The target was a Crinkler (CRN) family protein from Peronosporaceae.

Target sequence: MVVLGPSFSGKNNLCMFILKHSPHELYEYLREKLEGFITFADPDSPPKVDQVRHTPLSSNKPELVIIDDYSNDKLLQKIIFSHYYTRGRHLKLSTIFPSHSYFATDKMIRLNLEYVAILKANSKRDLHMVVKDFNIKGVDERSIVYYYNKATERKGQMLFVDSVKGQIRYNFDRPIDIEQ

Starting binder: GKYDTIDPNPNDSDIVTAYKAGSDEGEEVESSDLVDEVDEDDMESLLSMLGMLANSIKSNIIKLAEASDDDADSITMSITMLLVHLMLVLQMAQ

Predicted complex (target, then binder):
Amino acid sequence: MVVLGPSFSGKNNLCMFILKHSPHELYEYLREKLEGFITFADPDSPPKVDQVRHTPLSSNKPELVIIDDYSNDKLLQKIIFSHYYTRGRHLKLSTIFPSHSYFATDKMIRLNLEYVAILKANSKRDLHMVVKDFNIKGVDERSIVYYYNKATERKGQMLFVDSVKGQIRYNFDRPIDIEQ
Amino acid sequence: GKYDTIDPNPNDSDIVTAYKAGSDEGEEVESSDLVDEVDEDDMESLLSMLGMLANSIKSNIIKLAEASDDDADSITMSITMLLVHLMLVLQMAQ
């Protein structure tokens, strides 16, 4: 699973979940535990980016959107979800787009990413595309495979690409020392 | 589960501070050990992890609302890490 992260620029987040598929029991549990902090959009009719905010834009408070399991919906990515990345900053929205494949993700989404989290299930093709798109100093197609394998040795760990700082990290917190 | 909330440590890649319910003193725990305890076939295990992640997300959203601009990026990254793991747990159940 590759998680395509947004630009974060603010304080006090409210979250909207747009989930194509979810186990009903866990979904209801999550709704109860996060009551007051999240909403869920209709997965069959997701909102346009300018219809998302729960608070007035004048409040200057950023809001989060999570869009899950739409990696195979090329039309919705192109006509709806890409605008979350191209126009979201002006609306103070930060969007997270989990995808089973970096390659399958719409180009407009990929070109507007600041962060990519790469988890255990990805292919070499996806790693090579990330290298090409982000051009991190000292990282090429061969070395990214090495760092990915190191970063994903245990369940739940990931290789994190931070294009803003020009770094790769083990998980979210430790920069990888690139000495070669 | 055993812990109510966790705080990621931005300065130590493998350690989180875990808190039991009602405690303001935390325990340093390896993040990978918490994830390894999740059993994909056990609904109680999945719900325990989801509950801990949800509580931690709420806590960090409140922190972010009060944070200085200097601290906001770190807290936002912690929320993102927690959300990524929340989505992993939801997908384990599918």
């Amino acid at each position: 699973m590759v998680v395509l992260g947004p630009s974060f620029s603010g304080k006090n987040n409210l979250c909207m979940f747009i989930l194509k598929h979810s186990p009903h029991e866990l979904y209801e549990y999550l709704r109860e535990k996060l009551e007051g902090f999240i909403t869920f959009a209709d997965p069959d009719s997701p909102p346009k980016v300018d219809q998302v905010r729960h608070t007035p834009l004048s409040s200057n408070k950023p809001e989060l959107v999570i869009i899950d399991d739409y990696s195979n919906d090329k039309l919705l990515q192109k006509i709806i979800f890409s605008h979350y990345y191209t126009r979201g900053r002006h609306l103070k929205l930060s969007t997270i787009f989990p995808s089973h494949s970096y390659f399958a993700t719409d180009k407009m989404i990929r070109l507007n990413l600041e962060y990519v989290a790469i988890l255990k299930a990805n292919s070499k093709r996806d790693l090579h595309m990330v290298v090409k798109d982000f051009n991190i100093k000292g990282v090429d197609e061969r070395s990214i495979v090495y760092y990915y394998n190191k970063a994903t040795e245990r369940k739940g760990q990931m290789l994190f690409v931070d294009s803003v700082k020009g770094q790769i990290r083990y998980n979210f917190d430790r920069p990888i020392d690139i000495e070669q | 589960g055993k812990y109510d909330t966790i705080d990621p440590n931005p300065n130590d890649s493998d350690i989180v501070t875990a808190y039991k319910a009602g405690s303001d003193e935390g325990e340093e725990v390896e993040s990978s050990d918490l994830v390894d305890e999740v059993d994909e076939d056990d609904m109680e295990s999945l719900l325990s992890m989801l509950g801990m992640l949800a509580n931690s997300i709420k806590s960090n959203i409140i922190k972010l609302a009060e944070a200085s601009d200097d601290d906001a990026d770190s807290i936002t990254m912690s929320i993102t890490m927690l959300l990524v793991h929340l989505m992993l747990v939801l997908q384990m159940a599918q």

All structures and outcomes here were computed, not measured in a laboratory.

The first mutant, D42N, changed a binder loop residue that had no lasting contact with the target. With D42N in place, predicted binding was about the same as for the parent, meaning the best design so far. The asparagine found no partner either, so the charge here probably mattered little. The starting binder remained the parent.

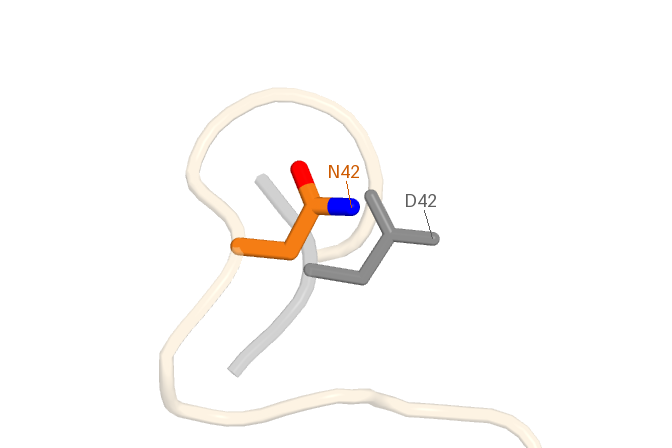
D42N is shown with the old side chain gray and the new one orange; target residues, blue in close-ups, are too distant to appear here. Each close-up shows one of several predicted models, with close polar atoms joined by dashes; a bond that most other predictions lack is treated as absent in the text.

L47K replaced a leucine in binder helix 2 that lay against target L26 and Y29. Predicted affinity improved, and this mutant became the parent. The lysine kept the packing and backbone hydrogen bond to Y29 and added a salt bridge to target E25. Its long hydrocarbon stem likely stood in for leucine while its charged tip reached the acid.

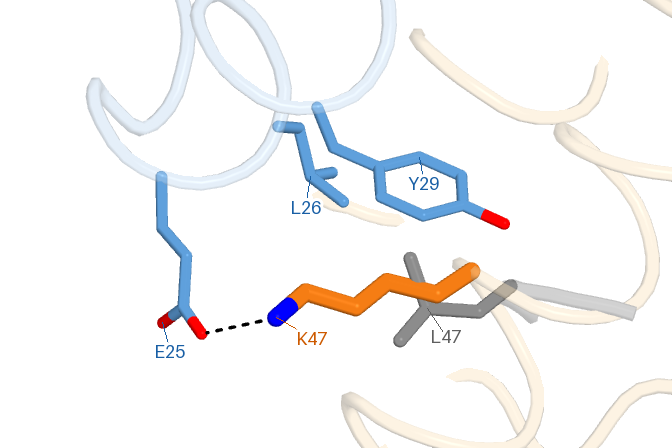
L47K is shown with target E25, L26 and Y29.

S13Y/D14Q/T76W altered two loop residues that hydrogen-bonded to target Q157 and N171 through D173, plus a helix 3 threonine resting on target F8. For this binder, the swaps were predicted to hinder binding severely, and they were dropped. The binder docked differently, with Y13 at target S94, Q14 at target Y85 and W76 on target P62 through L64. The larger side chains may not have fitted the original arrangement.

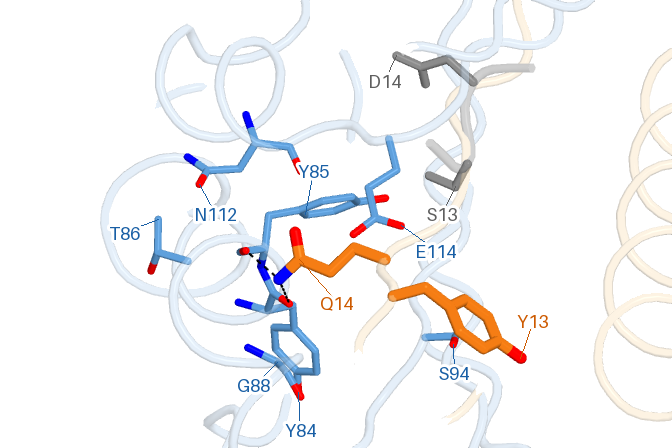
S13Y and D14Q are shown near target Y85 and S94, with the old binder laid onto the new pose.

V35F/L88Q changed a helix 1 valine touching target K155 and a helix 3 leucine touching target L119. The predicted binding outlook was strongly positive, and both swaps were carried forward. Each new residue kept the old partner and also reached target G156, F35 by packing and Q88 by packing and a hydrogen bond to its backbone. Glycine leaves the main chain accessible, which plausibly suited both ring and amide, though neither swap was tested alone.

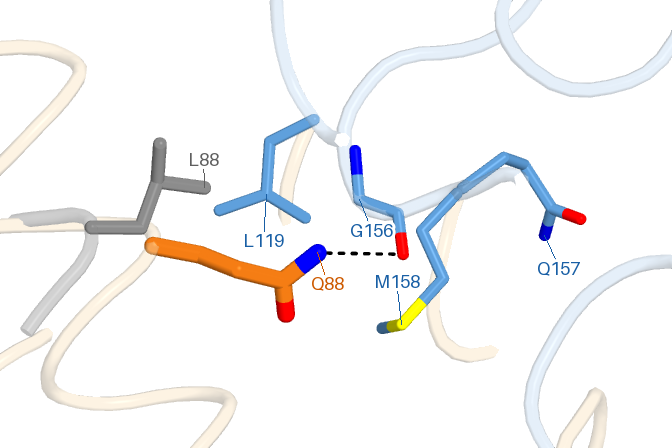
L88Q is shown with target L119, G156, Q157 and M158.

D12N neutralized a binder loop aspartate near the similarly charged target D173. With D12N in place, modelled binding roughly matched that of the parent, which was retained. The asparagine only grazed D173, suggesting that there had been little repulsion to relieve.

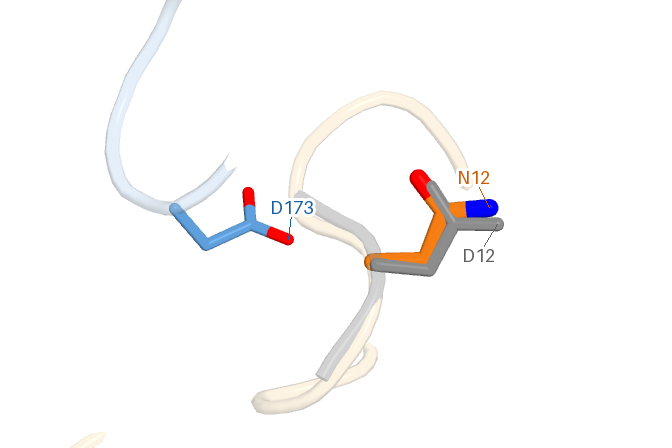
D12N is shown beside target D173.

In G51I/I61D/Q88H, the helix 2 glycine had brushed target Y29 and K33, the isoleucine had rested on target K11 and F37, and the glutamine had bonded to target G156. Predicted affinity was badly compromised, so the parent stayed. Binder I51 packed against Y29 and K33, but D61 made only glancing contacts and H88 lacked the hydrogen bond. Losing that bond and placing a charge beside an aromatic ring could each have outweighed the added packing.

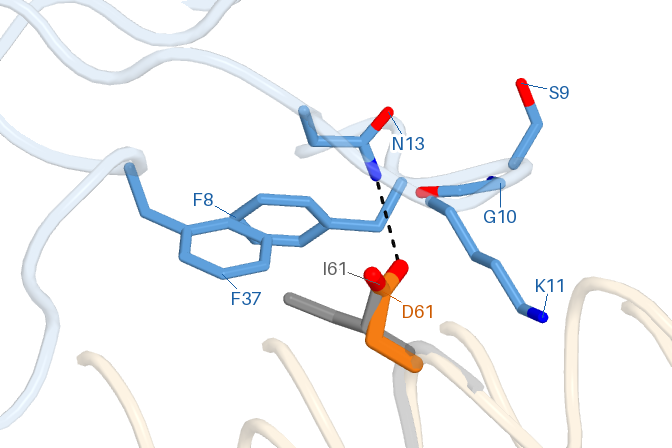
I61D is shown near target F8, K11 and F37, with the old binder laid onto the new pose.

N11K/I61S changed a loop asparagine at the edge of target D173 and the same isoleucine on target K11 and F37. The pair was expected to hinder binding and was set aside. The new lysine formed no salt bridge, and the serine kept only F37. A small polar residue probably covered that ring poorly, although the lysine may have shared the blame.

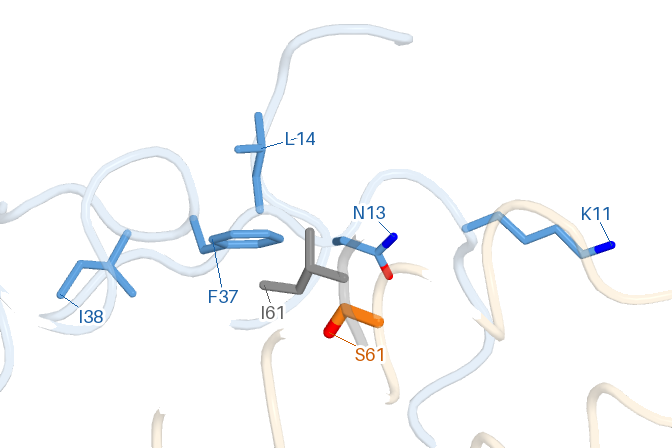
I61S is shown with target K11, L14, F37 and I38.

E30P/F35M/A65S replaced a strand glutamate paired with target R154, the phenylalanine on target K155 and G156, and a helix 2 alanine on target K11. The computed outlook for binding was negative, leaving the parent unchanged. The salt bridge vanished, and binder M35 and S65 scarcely reached the target. Lost charge pairing and looser packing were both plausible causes.

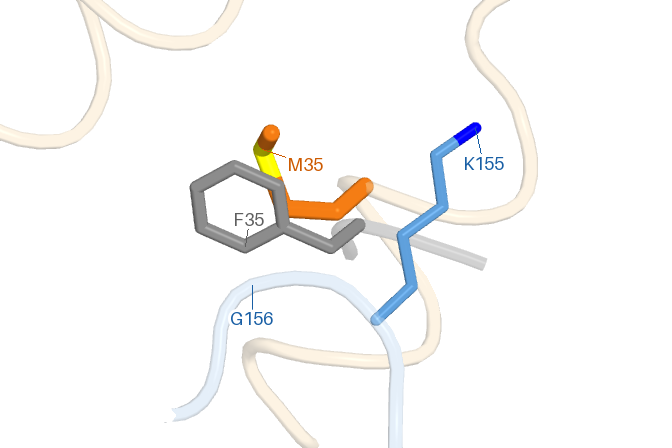
F35M is shown with target K155 and G156.

N11L/S31N changed the loop asparagine that skimmed target D173 and a helix 1 serine with no regular partner. With these swaps in place, predicted binding was far weaker than for the parent, which was kept. The leucine made no stable contact, and the new asparagine hardly met target N171. The pose shifted, however, and binder S13 lost hydrogen bonds to target F172 and D173, so the harm may have been indirect.

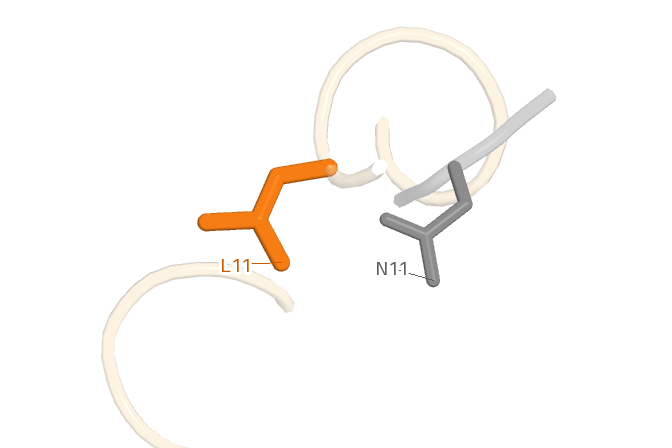
N11L is shown with no target residue near enough to draw.

In S32D/Q88L/Q94N, the helix 1 serine and binder Q88 had bonded to the backbone of target K155 and G156, respectively, while the terminal glutamine had grazed target Y27 and D68. Predicted affinity fell, and the mutant was discarded. Binder D32 gained a salt bridge to target R154 and a hydrogen bond to target Q157, and N94 remained peripheral. Both bonds to the target backbone disappeared, a loss the new contacts apparently did not repay.

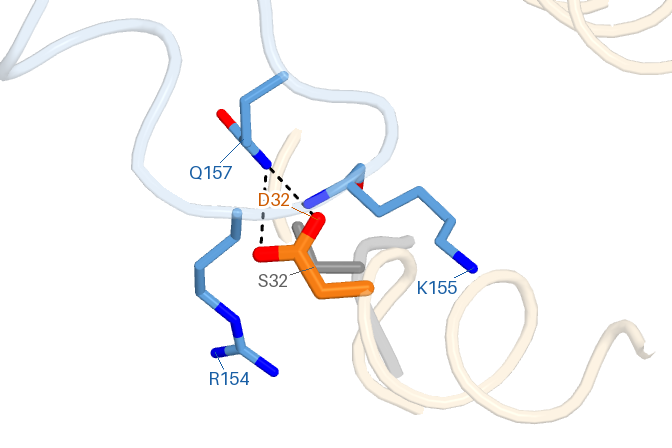
S32D is shown with target R154, K155 and Q157.

T76M replaced a helix 3 threonine that, in this parent, lightly touched target P6. For this binder, the swap was roughly neutral for predicted binding and was not kept. Methionine merely brushed target F8, N12 and L64, so its extra length seemingly found no pocket to fill.

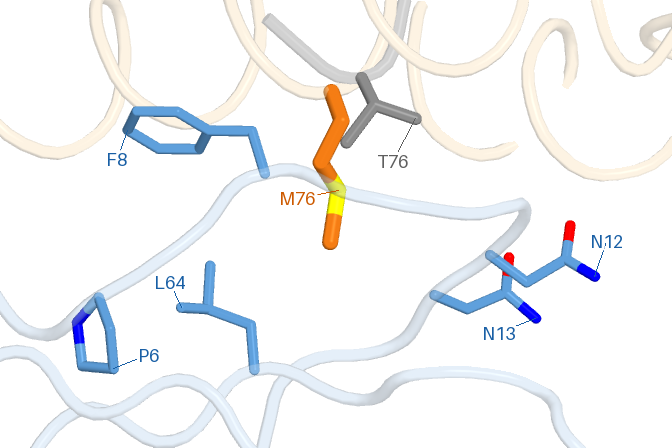
T76M is shown with target P6, F8, N12 and L64.

F35G/I79L removed the ring lying on target K155 and G156 and changed a helix 3 isoleucine on target L14. The predicted binding outlook was strongly negative, and the parent stood. The glycine made no lasting contact, the leucine lay on target F8, and binder S13 and D14 lost hydrogen bonds. Glycine may have both removed packing and loosened helix 1, but its effect was not isolated.

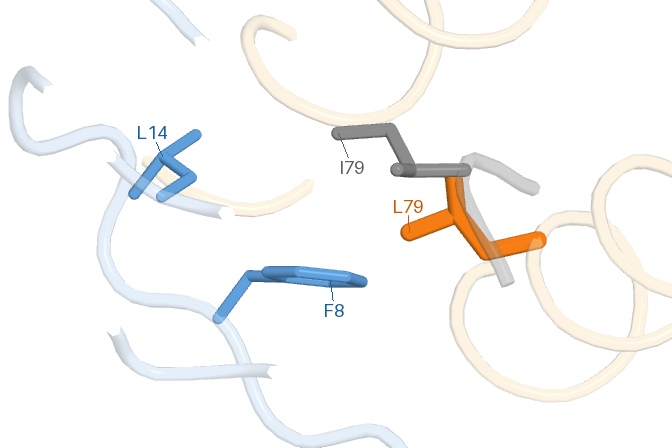
I79L is shown with target F8 and L14.

K58G removed a helix 2 lysine that leaned on target F37 and hydrogen-bonded to the backbone of target K33, despite their like charges. With K58G in place, computed binding was far weaker, so the lysine stayed. Glycine kept none of these contacts, and more distant ones also slipped. This single swap showed that the position mattered, probably through its contacts, helix stability or both.

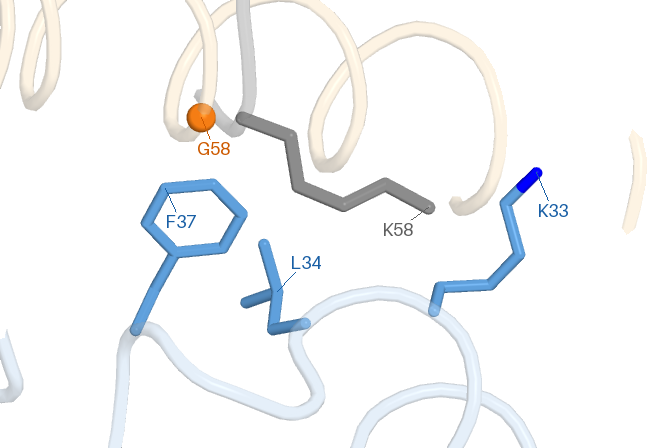
K58G is shown with target K33, L34 and F37.

S13N/I61L/A65W changed the loop serine bonded to target F172 and D173, the isoleucine on target K11 and F37, and the alanine on target K11. Predicted affinity improved, making this mutant the parent. In a shifted pose, binder N13 packed against F172 and D173 and bonded to the latter. Binder L61 met target C15, F37 and I38, while W65 spread across target N12, L14 and T55. Broader hydrophobic coverage likely helped, though no single swap could be credited.

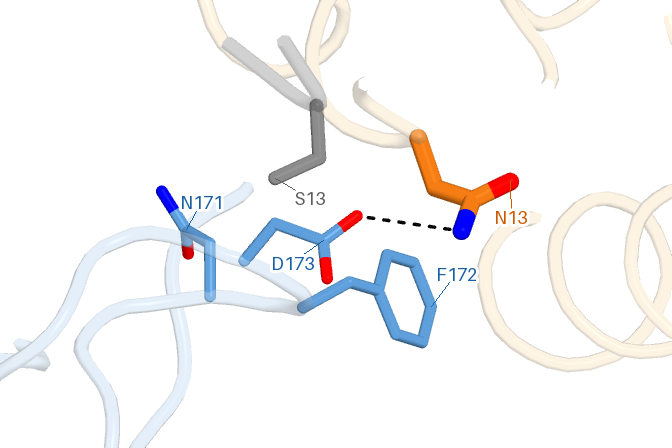
S13N is shown with target N171, F172 and D173.

N13S/M43E/K47I replaced that asparagine on target F172 and D173, a helix 2 methionine on target E25 and L26, and the lysine paired with E25. The combination was predicted to hinder binding greatly and was rejected. The serine bonded to target N171 instead of D173, the isoleucine kept only packing on target Y29, and the glutamate sat near E25. Trading attraction for repulsion there probably hurt, as may the rearranged loop contacts.

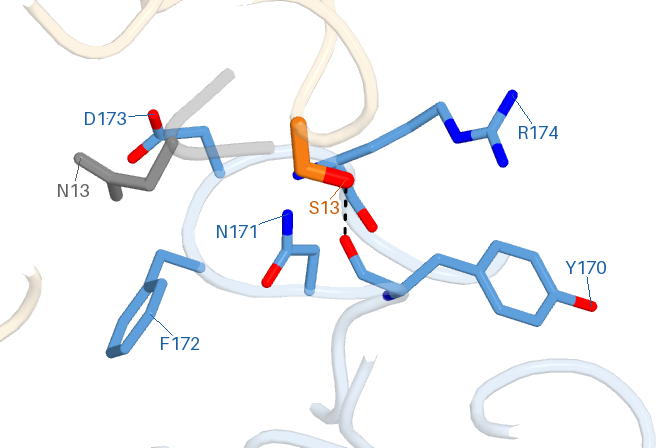
N13S is shown near target N171, F172 and D173, with the old binder laid onto the new pose.

The best design overall carried S13N/V35F/L47K/I61L/A65W/L88Q. It was predicted to bind far better than the starting binder, and its interface was modelled with confidence.

Final binder: GKYDTIDPNPNDNDIVTAYKAGSDEGEEVESSDLFDEVDEDDMESLKSMLGMLANSIKSNLIKLWEASDDDADSITMSITMLLVHLMQVLQMAQ

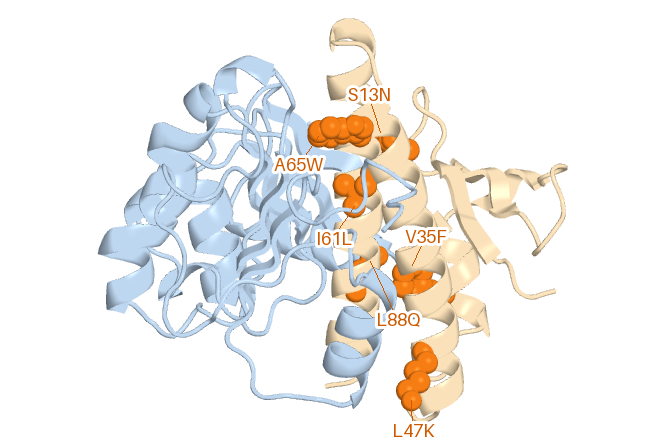
The final complex is shown with the target pale blue, the binder pale orange and the side chains that differ from the start as orange spheres.

Against this target, the predictions favored a broad hydrophobic face on binder helices 2 and 3. Binder L50 and L90 covered target L26, L83 covered target I66 and I96, and V84 covered target M158 and F172. Leucine at binder position 61 and tryptophan at 65 extended that face. The clearest evidence, from single swaps, supported two binder lysines: K47 beside target E25 and Y29, and K58 against target F37 and the K33 backbone.

Around this core, the predictions favored an aromatic ring at binder position 35 together with glutamine at 88, both meeting target G156. The best design also had compact polar residues at 13 and 14 along target N171 through R174, and acids at 33 and 36 facing target R154. The predictions argued against glycine at binder position 58. Less certainly, because the swaps came in groups, they also disfavored small polar residues at 61, loss of the ring at 35 or the amide at 88, bulky replacements in the loop from 11 to 14, and an acid facing target E25.